Reworking a nanobody against a CheY-like chemotaxis protein

The target is a CheY-like chemotaxis protein, and the binder is a nanobody of 112 residues. Both are numbered sequentially along the chains shown here.

Target sequence: MKKFKDLECILLVDDDAPTNFIHTKMIQKSGVDVAIKAVTSAQEALDYITHTGAYEHTPDKMMQPGIIFLDINMPGLSGWDFIEEYRKLDSRFKIHVIIIMLTTSLNPADEAHAKSIAEIACFLHKPLKPETVVELSQRFFEEL

Starting nanobody, the first working design: EVQLVESGGGLVQAGGSLRLSCVASGITSPLEWIAWYRQPPGNERDWVATILGEDTFYADSVKGRFTVSRDNAKNTLYLQMNSLEPEDTATYYCWDDGRKIWGQGTLVTVSS

The predicted pose of the binder on its target:
């Protein structure tokens, strides 16, 4: 297992539970030593990050995400809506956090839009592969 | 033009087995990210199983009873369904995630 400084948790945000399950397995297969949390809505993701709602009482399950893999097209709050709400969060929730847009979108405007947003480190297409997890960890974090 | 055609559906008694096939035509490269979904009568499509490269994944409801496999020489995805239950009654579809195409479906009916 490879361990990276300040990368304790990866948060998967995708309304499609099978995709979350498969991506969890891909992260596990990468050999990166990290906790994995999957949520199915932008609101659930915000609640997890801020320790509110369903996550108010479960500190043992709440690690600050180092990487957030964020889907664009979700019902209710979209991935873009998540970014708007994320900007409003207190800086204490955003320390050492890298947001990766991870989507099936073939719309070039989505990629261009993501590139214009300072909070988004990368725009990637699904599926998330084990080697990509290692590459992102090495790119943005220090291997211990 | 790439097309997926499912076959092998039918009527089977509870406890029985069926093997479904999904044949891809018009492809020039292997099926890399391909899955089985099912749509029970009056309900939404539910994920069943996925092959992604060398890895296989299963929904909890079918794990241990269903096996997904692939024959790249025939461009065919298989779903071996054992220990069938009435709750497995559905139209079964294959989905090529890499090419974003659905098959037309094959009906499986499991009677008590």
């Amino acid at each position: 297992m490879k361990k990276f400084k300040d990368l304790e948790c990866i948060l998967l945000v995708d309304d499609d539970a099978p995709t979350n399950f498969i991506h969890t397995k891909m992260i596990q297969k990468s050999g990166v030593d990290v906790a994995i949390k999957a949520v199915t809505s932008a609101q659930e993701a915000l609640d997890y990050i801020t320790h509110t709602g369903a996550y108010e009482h479960t500190p043992d399950k709440m690690m600050q995400p180092g990487i957030i893999f964020l889907d664009i097209n979700m019902p209710g709050l979209s991935g873009w809506d998540f970014i708007e709400e994320y900007r409003k969060l207190d800086s204490r929730f955003k320390i050492h956090v890298i947001i990766i847009m991870l989507t099936t979108s073939l719309n070039p405007a989505d990629e261009a839009h993501a590139k214009s947003i300072a909070e988004i480190a990368c725009f990637l297409h699904k599926p998330l592969k084990p080697e990509t997890v290692v590459e992102l960890s090495q790119r943005f974090f220090e291997e211990l | 033009e790439v097309q997926l055609v499912e076959s092998g559906g039918g009527l089977v008694q509870a406890g029985g087995s069926l093997r479904l096939s999904c044949v891809a035509s018009g492809i020039t490269s292997p099926l890399e990210w391909i899955a089985w979904y099912r749509q029970p009568p009056g309900n939404e499509r539910d994920w069943v199983a996925t092959i992604l490269g060398e890895d296989t994944f299963y929904a909890d409801s079918v794990k241990g009873r269903f096996t997904v496999s692939r024959d790249n020489a025939k461009n065919t995805l298989y779903l071996q369904m054992n220990s069938l239950e009435p709750e497995d009654t559905a139209t079964y579809y294959c989905w090529d995630d890499g090419r974003k195409i659905w098959g037309q479906g094959t009906l499986v009916t499991v009677s008590s």

Every structure and every outcome below was computed by a model; none was measured in an experiment.

The first mutant was D55K/F57Y/Y58E, three substitutions in CDR2 of the nanobody. In the working design, the binder's D55 formed a salt bridge with the target's K29. Its F57 lay against a helical patch made of the target's F21, I22, K25 and M26, while Y58 only brushed F21. The substitutions reversed the charge at 55, added a hydroxyl to the ring at 57, and put an acid in place of an aromatic ring at 58. Predicted binding was weaker, so the working design stayed as it was. The model gave no trustworthy placement for the mutant, so its new contacts cannot be read. One plausible contributor is that K55 would face K29 with the same positive charge, but the three changes came together and their effects cannot be separated.

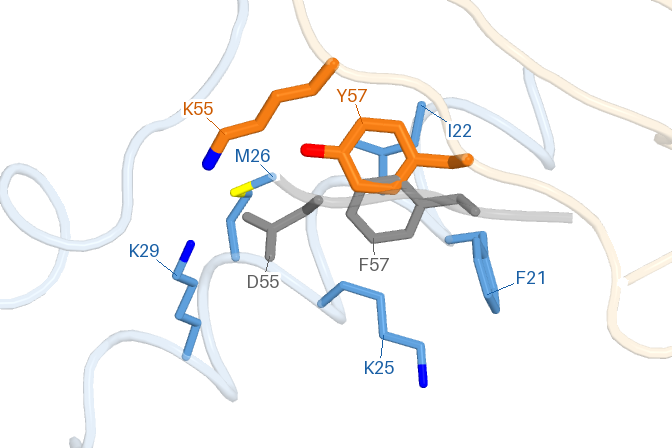
D55K and F57Y in close-up, with the old side chains in gray, the new ones in orange, and the target's F21, I22, K25, M26 and K29 in blue. Each close-up shows one of several predicted models, with close polar atoms joined by dashes; the text follows the consensus of the predictions, so the two can differ.

The second mutant, F57H, changed only the CDR2 phenylalanine that rested on the target's F21, I22, K25 and M26. Histidine keeps a ring, but a smaller and more polar one. Predicted binding was again weaker, and the substitution was not carried forward. No reliable arrangement of the mutant came out of the model. The likely reason is polarity: an imidazole is less at home than a phenyl ring against a surface that includes F21, I22 and M26.

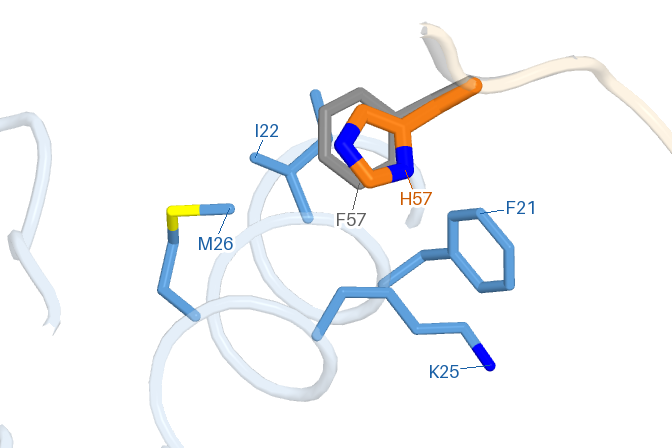
F57H laid onto the earlier design's pose, with the target's F21, I22, K25 and M26.

The third mutant, D97Y, moved to CDR3. The binder's D97 had no lasting contact with the target, and the substitution replaced this short acid with a large aromatic residue that also carries a hydroxyl. Predicted binding was much stronger, and D97Y became part of the working design. Y97 made light contact with the target's D16, P18, T19 and T104, and the neighboring K100 gained a hydrogen bond to T104. The probable benefit is reach: the longer side chain can meet a part of the target that D97 left alone.

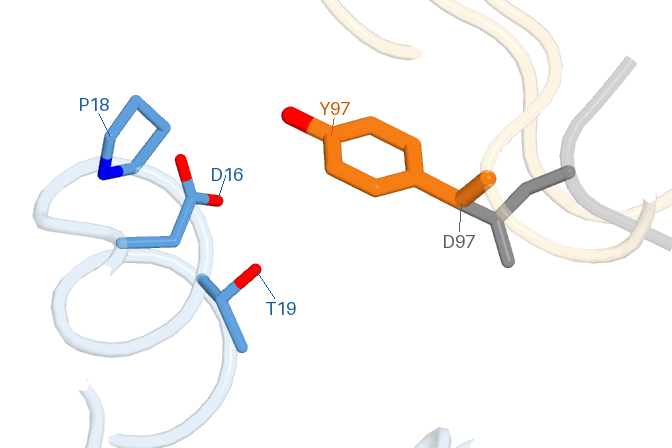
D97Y in close-up, with the target's D16, P18 and T19.

Next came I34M, in CDR1. I34 did not touch the target in the working design, so this substitution exchanged one apolar side chain for a more flexible one away from the contact surface. Predicted binding was much weaker, and I34 was kept. The model had no confidence in any placement of this mutant, and because the old residue made no contact, the interface does not explain the loss. An indirect effect on the shape of the loops is possible, but nothing here shows it.

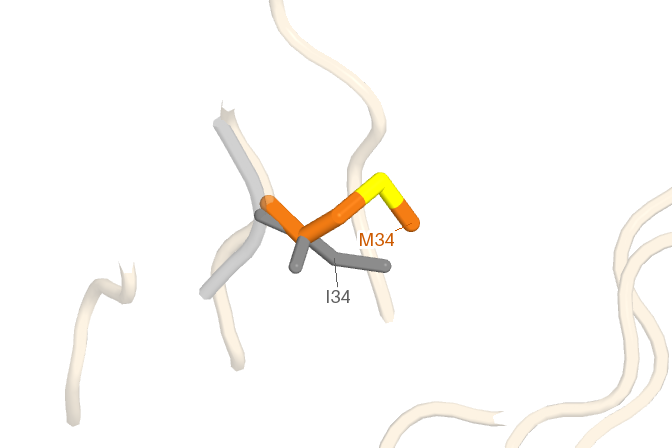
I34M in close-up; no target residue lies near enough to be drawn.

The mutant L52I/D55T/F57M returned to CDR2. In the working design, L52 rested on the target's P127, D55 held its salt bridge with K29, and F57 covered F21, I22, K25 and M26. The substitutions offered a branched apolar residue at 52, an uncharged one at 55 and a flexible, non-aromatic one at 57. Predicted binding was weaker, and the working design did not change. The nanobody shifted on the target. I52 reached M26 as well as P127, and M57 kept I22, K25 and M26 but lost F21. T55 had only a glancing contact with K29, and the hydrogen bond from K100 to T104 disappeared. W95 and Y97 found new contacts on P18, and Y97 also reached I22. Losing the charge pairing at 55 probably hurt, though the shared shift prevents a firm assignment.

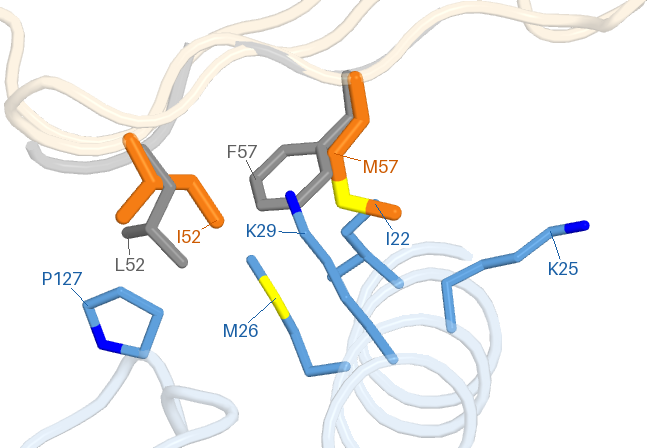
L52I and F57M, with the old binder laid onto the new pose, and the target's I22, K25, M26, K29 and P127.

F57Y was then tried by itself. It adds a single hydroxyl to the ring that sat on the target's F21, I22, K25 and M26. Predicted binding was much weaker, and F57 remained in place. The model could not place this mutant dependably, so there are no new contacts to compare. As with histidine, the likely problem is added polarity on a ring that lies largely against apolar side chains.

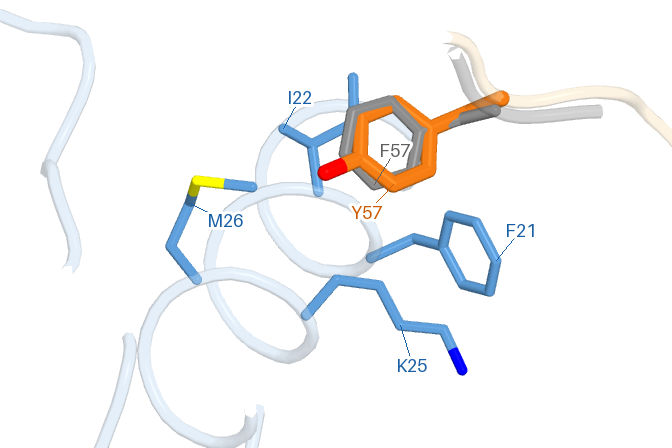
F57Y in close-up, with the target's F21, I22, K25 and M26.

The mutant I34M/L52V/G98Y combined one substitution from each CDR. I34 still had no target contact, L52 rested on the target's P127, and G98, which has no side chain to offer, touched nothing on the target. Predicted binding was stronger, and all three substitutions entered the working design. M34 remained out of contact and V52 kept its place on P127. Y98 rested on T104 and K126 and formed a hydrogen bond to the backbone of K126, while W33 gained a contact with T104. The new tyrosine is the most visible addition and a reasonable source of the gain, but the three changes were not separated. I34M had been unfavorable alone in the earlier background, so its presence here does not show that it helps.

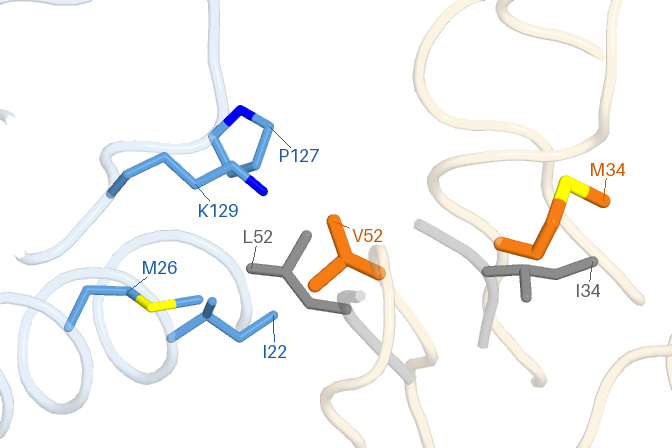
I34M and L52V in close-up, with the target's I22, M26, P127 and K129.

Y98D tested that CDR3 position directly. It removed the aromatic ring that lay on the target's T104 and K126, along with the side chain that bonded to the backbone of K126. Predicted binding was much weaker, and Y98 was retained. D98 had no lasting contact with the target, and the nanobody moved. W33 left T104 for I22, W47 exchanged P18 for I22, and D55 lost its salt bridge with K29 and ended near the target's E131, which has the same negative charge. The short aspartate probably could not replace the broad contact made by tyrosine.

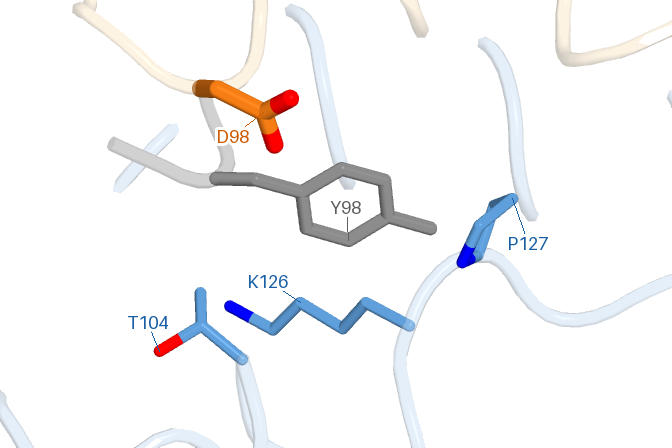
Y98D in close-up, with the target's T104, K126 and P127.

F57Y was tried again, now in a working design that contained Y97 and Y98. F57 still covered the target's F21, I22, K25 and M26. Predicted binding was much weaker, so phenylalanine stayed. This time the mutant could be placed: Y57 kept F21, I22 and K25 but lost M26, and Y37 gained a hydrogen bond to D16. Those contacts alone do not account for so large a loss. The cost of a hydroxyl in an apolar setting remains the simplest inference.

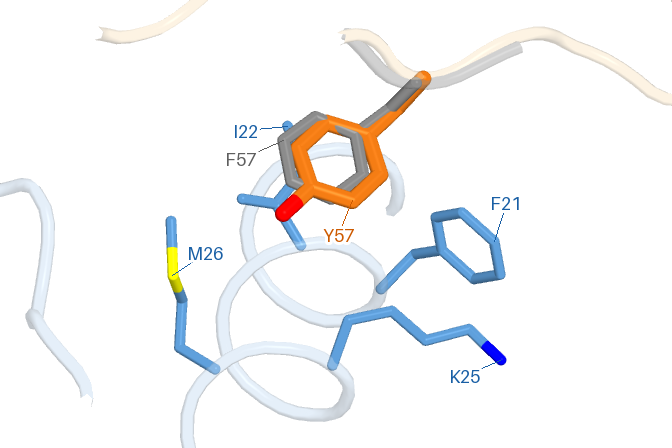
F57Y in the later design, with the target's F21, I22, K25 and M26.

Y97F made the opposite change in CDR3, removing a hydroxyl. In the working design, Y97 formed a hydrogen bond with the target's D16. Predicted binding was much weaker, and Y97 was kept. The mutant's placement was too uncertain to interpret. Phenylalanine retains the ring but cannot make that side-chain hydrogen bond, which suggests that a polar group matters here.

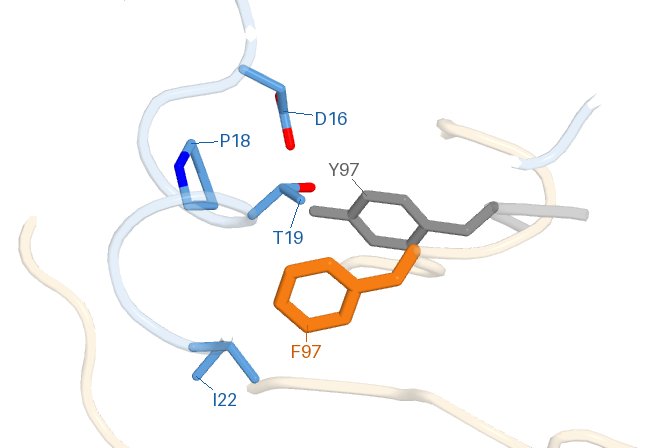
Y97F in close-up, with the target's D16, P18, T19 and I22.

The mutant G53D/Y98I/K100G changed CDR2 and CDR3 together. G53 had no target contact, Y98 held T104 and the backbone of K126, and K100 lightly touched T104. Predicted binding was much weaker, and none of the three was carried forward. D53 did form a salt bridge with the target's K129, but I98 kept only a slight contact with T104 and K126, G100 touched nothing, and W33 lost T104. Isoleucine has neither the ring nor the hydroxyl of tyrosine, which may be why the grip at 98 loosened. A new salt bridge did not rescue the combination.

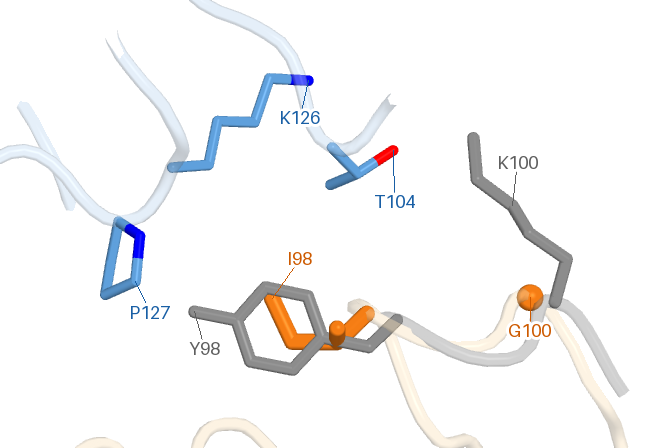
Y98I and K100G in close-up, with the target's T104, K126 and P127.

Y97E replaced the CDR3 tyrosine, with its hydrogen bond to the target's D16, by a flexible acid. Predicted binding was stronger, and E97 joined the working design. The contacts do not explain this gain: E97 sat close to D16, and two negative charges would ordinarily repel. What glutamate shares with tyrosine, and phenylalanine lacks, is a polar end on a fairly long side chain, but that is only a partial rationale.

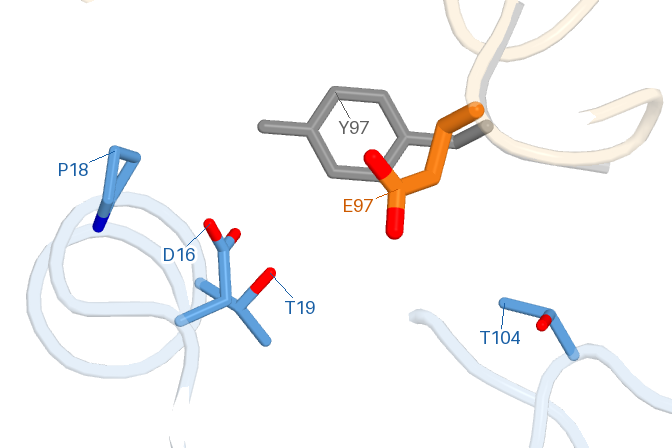
Y97E in close-up, with the target's D16, P18, T19 and T104.

The mutant V52M/F57S/K100Q altered three contact positions. V52 rested on the target's P127, F57 lay on I22, K25 and M26, and K100 grazed T104. Predicted binding was much weaker, and the working design was left alone. The model found no dependable placement. Serine is small and polar, so it could not fill the space of the phenyl ring, a likely contributor to the loss; the effects of V52M and K100Q remain unresolved.

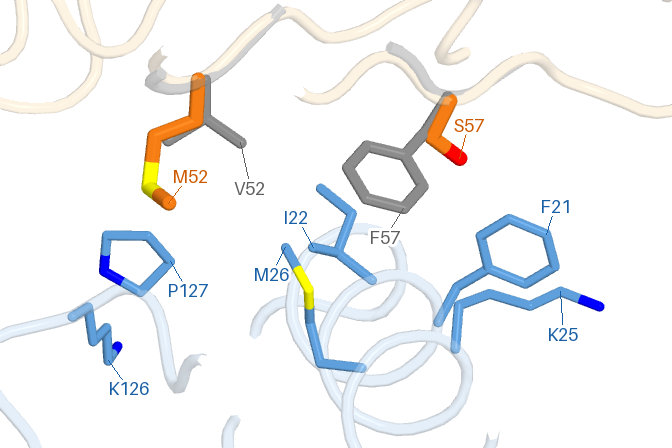
V52M and F57S laid onto the earlier design's pose, with the target's F21, I22, K25, M26, K126 and P127.

W33Q changed the CDR1 tryptophan that covered the target's K126 and P127. Predicted binding was much weaker, so W33 stayed. No new contacts could be read with confidence. Glutamine lacks the wide aromatic surface that tryptophan can lay over a proline and the chain of a lysine, and that loss is the likely reason.

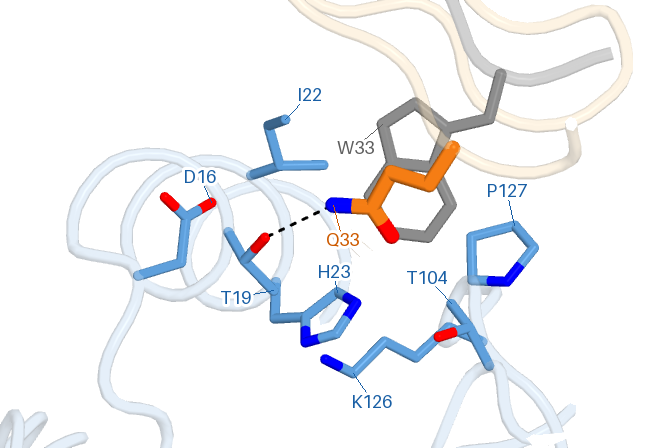
W33Q in close-up, with the target's D16, T19, I22, H23, T104, K126 and P127.

F57W kept an aromatic residue in CDR2 but made it larger. F57 rested on the target's I22, K25 and M26. Predicted binding was much weaker, and phenylalanine was retained. The mutant's position was unreliable, so a clash cannot be confirmed, but the extra bulk of tryptophan may not fit the space that phenylalanine occupies.

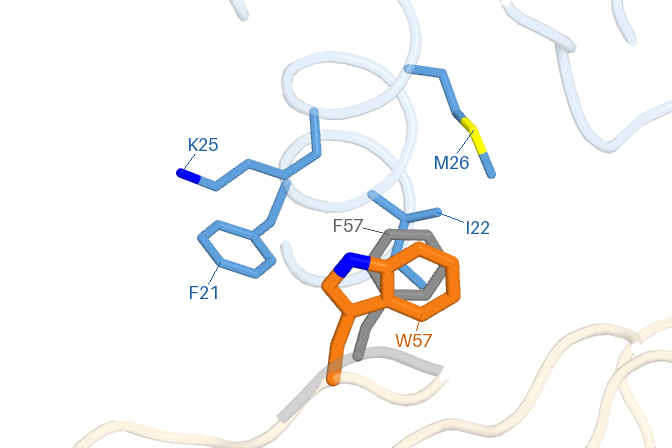
F57W in close-up, with the target's F21, I22, K25 and M26.

The mutant T50S/V52F/K100L again joined CDR2 and CDR3. T50 rested on the target's I22, V52 on P127, and K100 lightly touched T104. Predicted binding was much weaker, and the working design was unchanged. F52 spread over M26, P127 and K129, W33 reached I22, and Y98 gained P127 but lost T104. S50 had only a faint contact with I22, and L100 still just met T104. More contact at 52 did not bring a better result; its added bulk may have disturbed the neighboring fit, but the combination leaves the cause open.

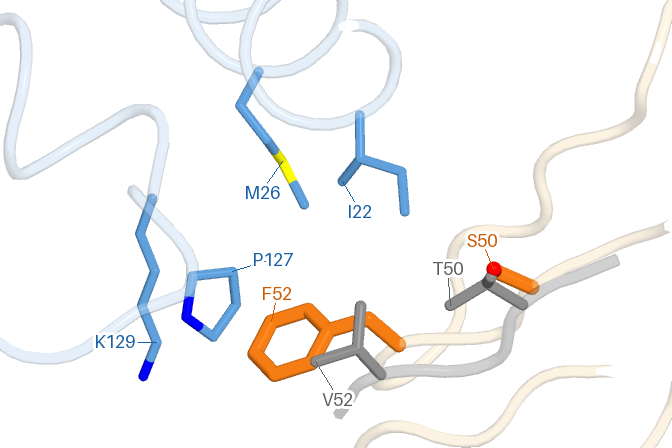
T50S and V52F in close-up, with the target's I22, M26, P127 and K129.

The best design overall was therefore the one carrying I34M, L52V, D97E and G98Y relative to the start, and its predicted binding was much stronger than that of the starting nanobody.

Final nanobody: EVQLVESGGGLVQAGGSLRLSCVASGITSPLEWMAWYRQPPGNERDWVATIVGEDTFYADSVKGRFTVSRDNAKNTLYLQMNSLEPEDTATYYCWDEYRKIWGQGTLVTVSS

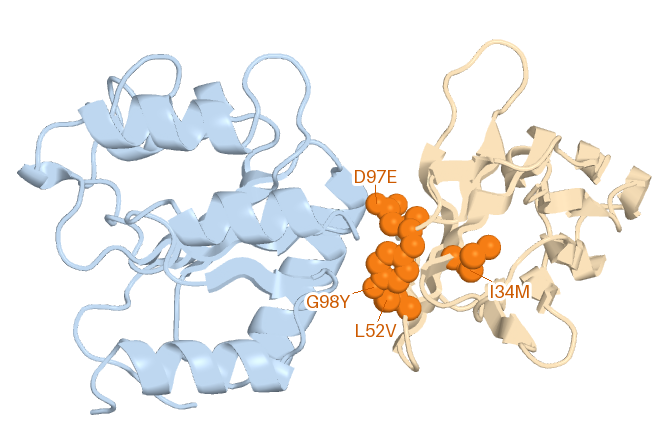
The whole final complex, with the target in pale blue, the binder in pale orange, and the side chains that differ from the start as orange spheres.

For this target, the predictions favor a binder that covers the helical patch around I22, K25 and M26 with a phenylalanine at position 57. Histidine, tyrosine and tryptophan each lowered predicted binding when tried alone there, and methionine and serine appeared only in combinations that also lost. Added polarity and a change in size are both best avoided at that position. A broad aromatic residue is favored at 33, where tryptophan covers the target's K126 and P127 and glutamine did poorly.

At 98, the predictions favor tyrosine, which combines a ring against T104 with a hydrogen bond to the backbone of K126. Aspartate lost clearly, and isoleucine lost as part of a combination. Position 97 appears to want a side chain with both length and a polar end: tyrosine improved on aspartate, phenylalanine was much worse than tyrosine, and glutamate did better still, although its closeness to D16 leaves that last step unexplained.

Other lessons are less certain. An acid at 55 suits the target's K29, and both mutants that lost this charge did worse, but each carried other changes. A small apolar residue at 52 is compatible with P127, while the larger ones tried there came only in losing combinations. Threonine at 50 touches I22, but its value was never isolated. The same is true of lysine at 100, and the role of methionine at 34 depends on a background that these trials do not resolve. Finally, extra contacts or a new salt bridge elsewhere should not be expected to make up for disturbing 57 or 98.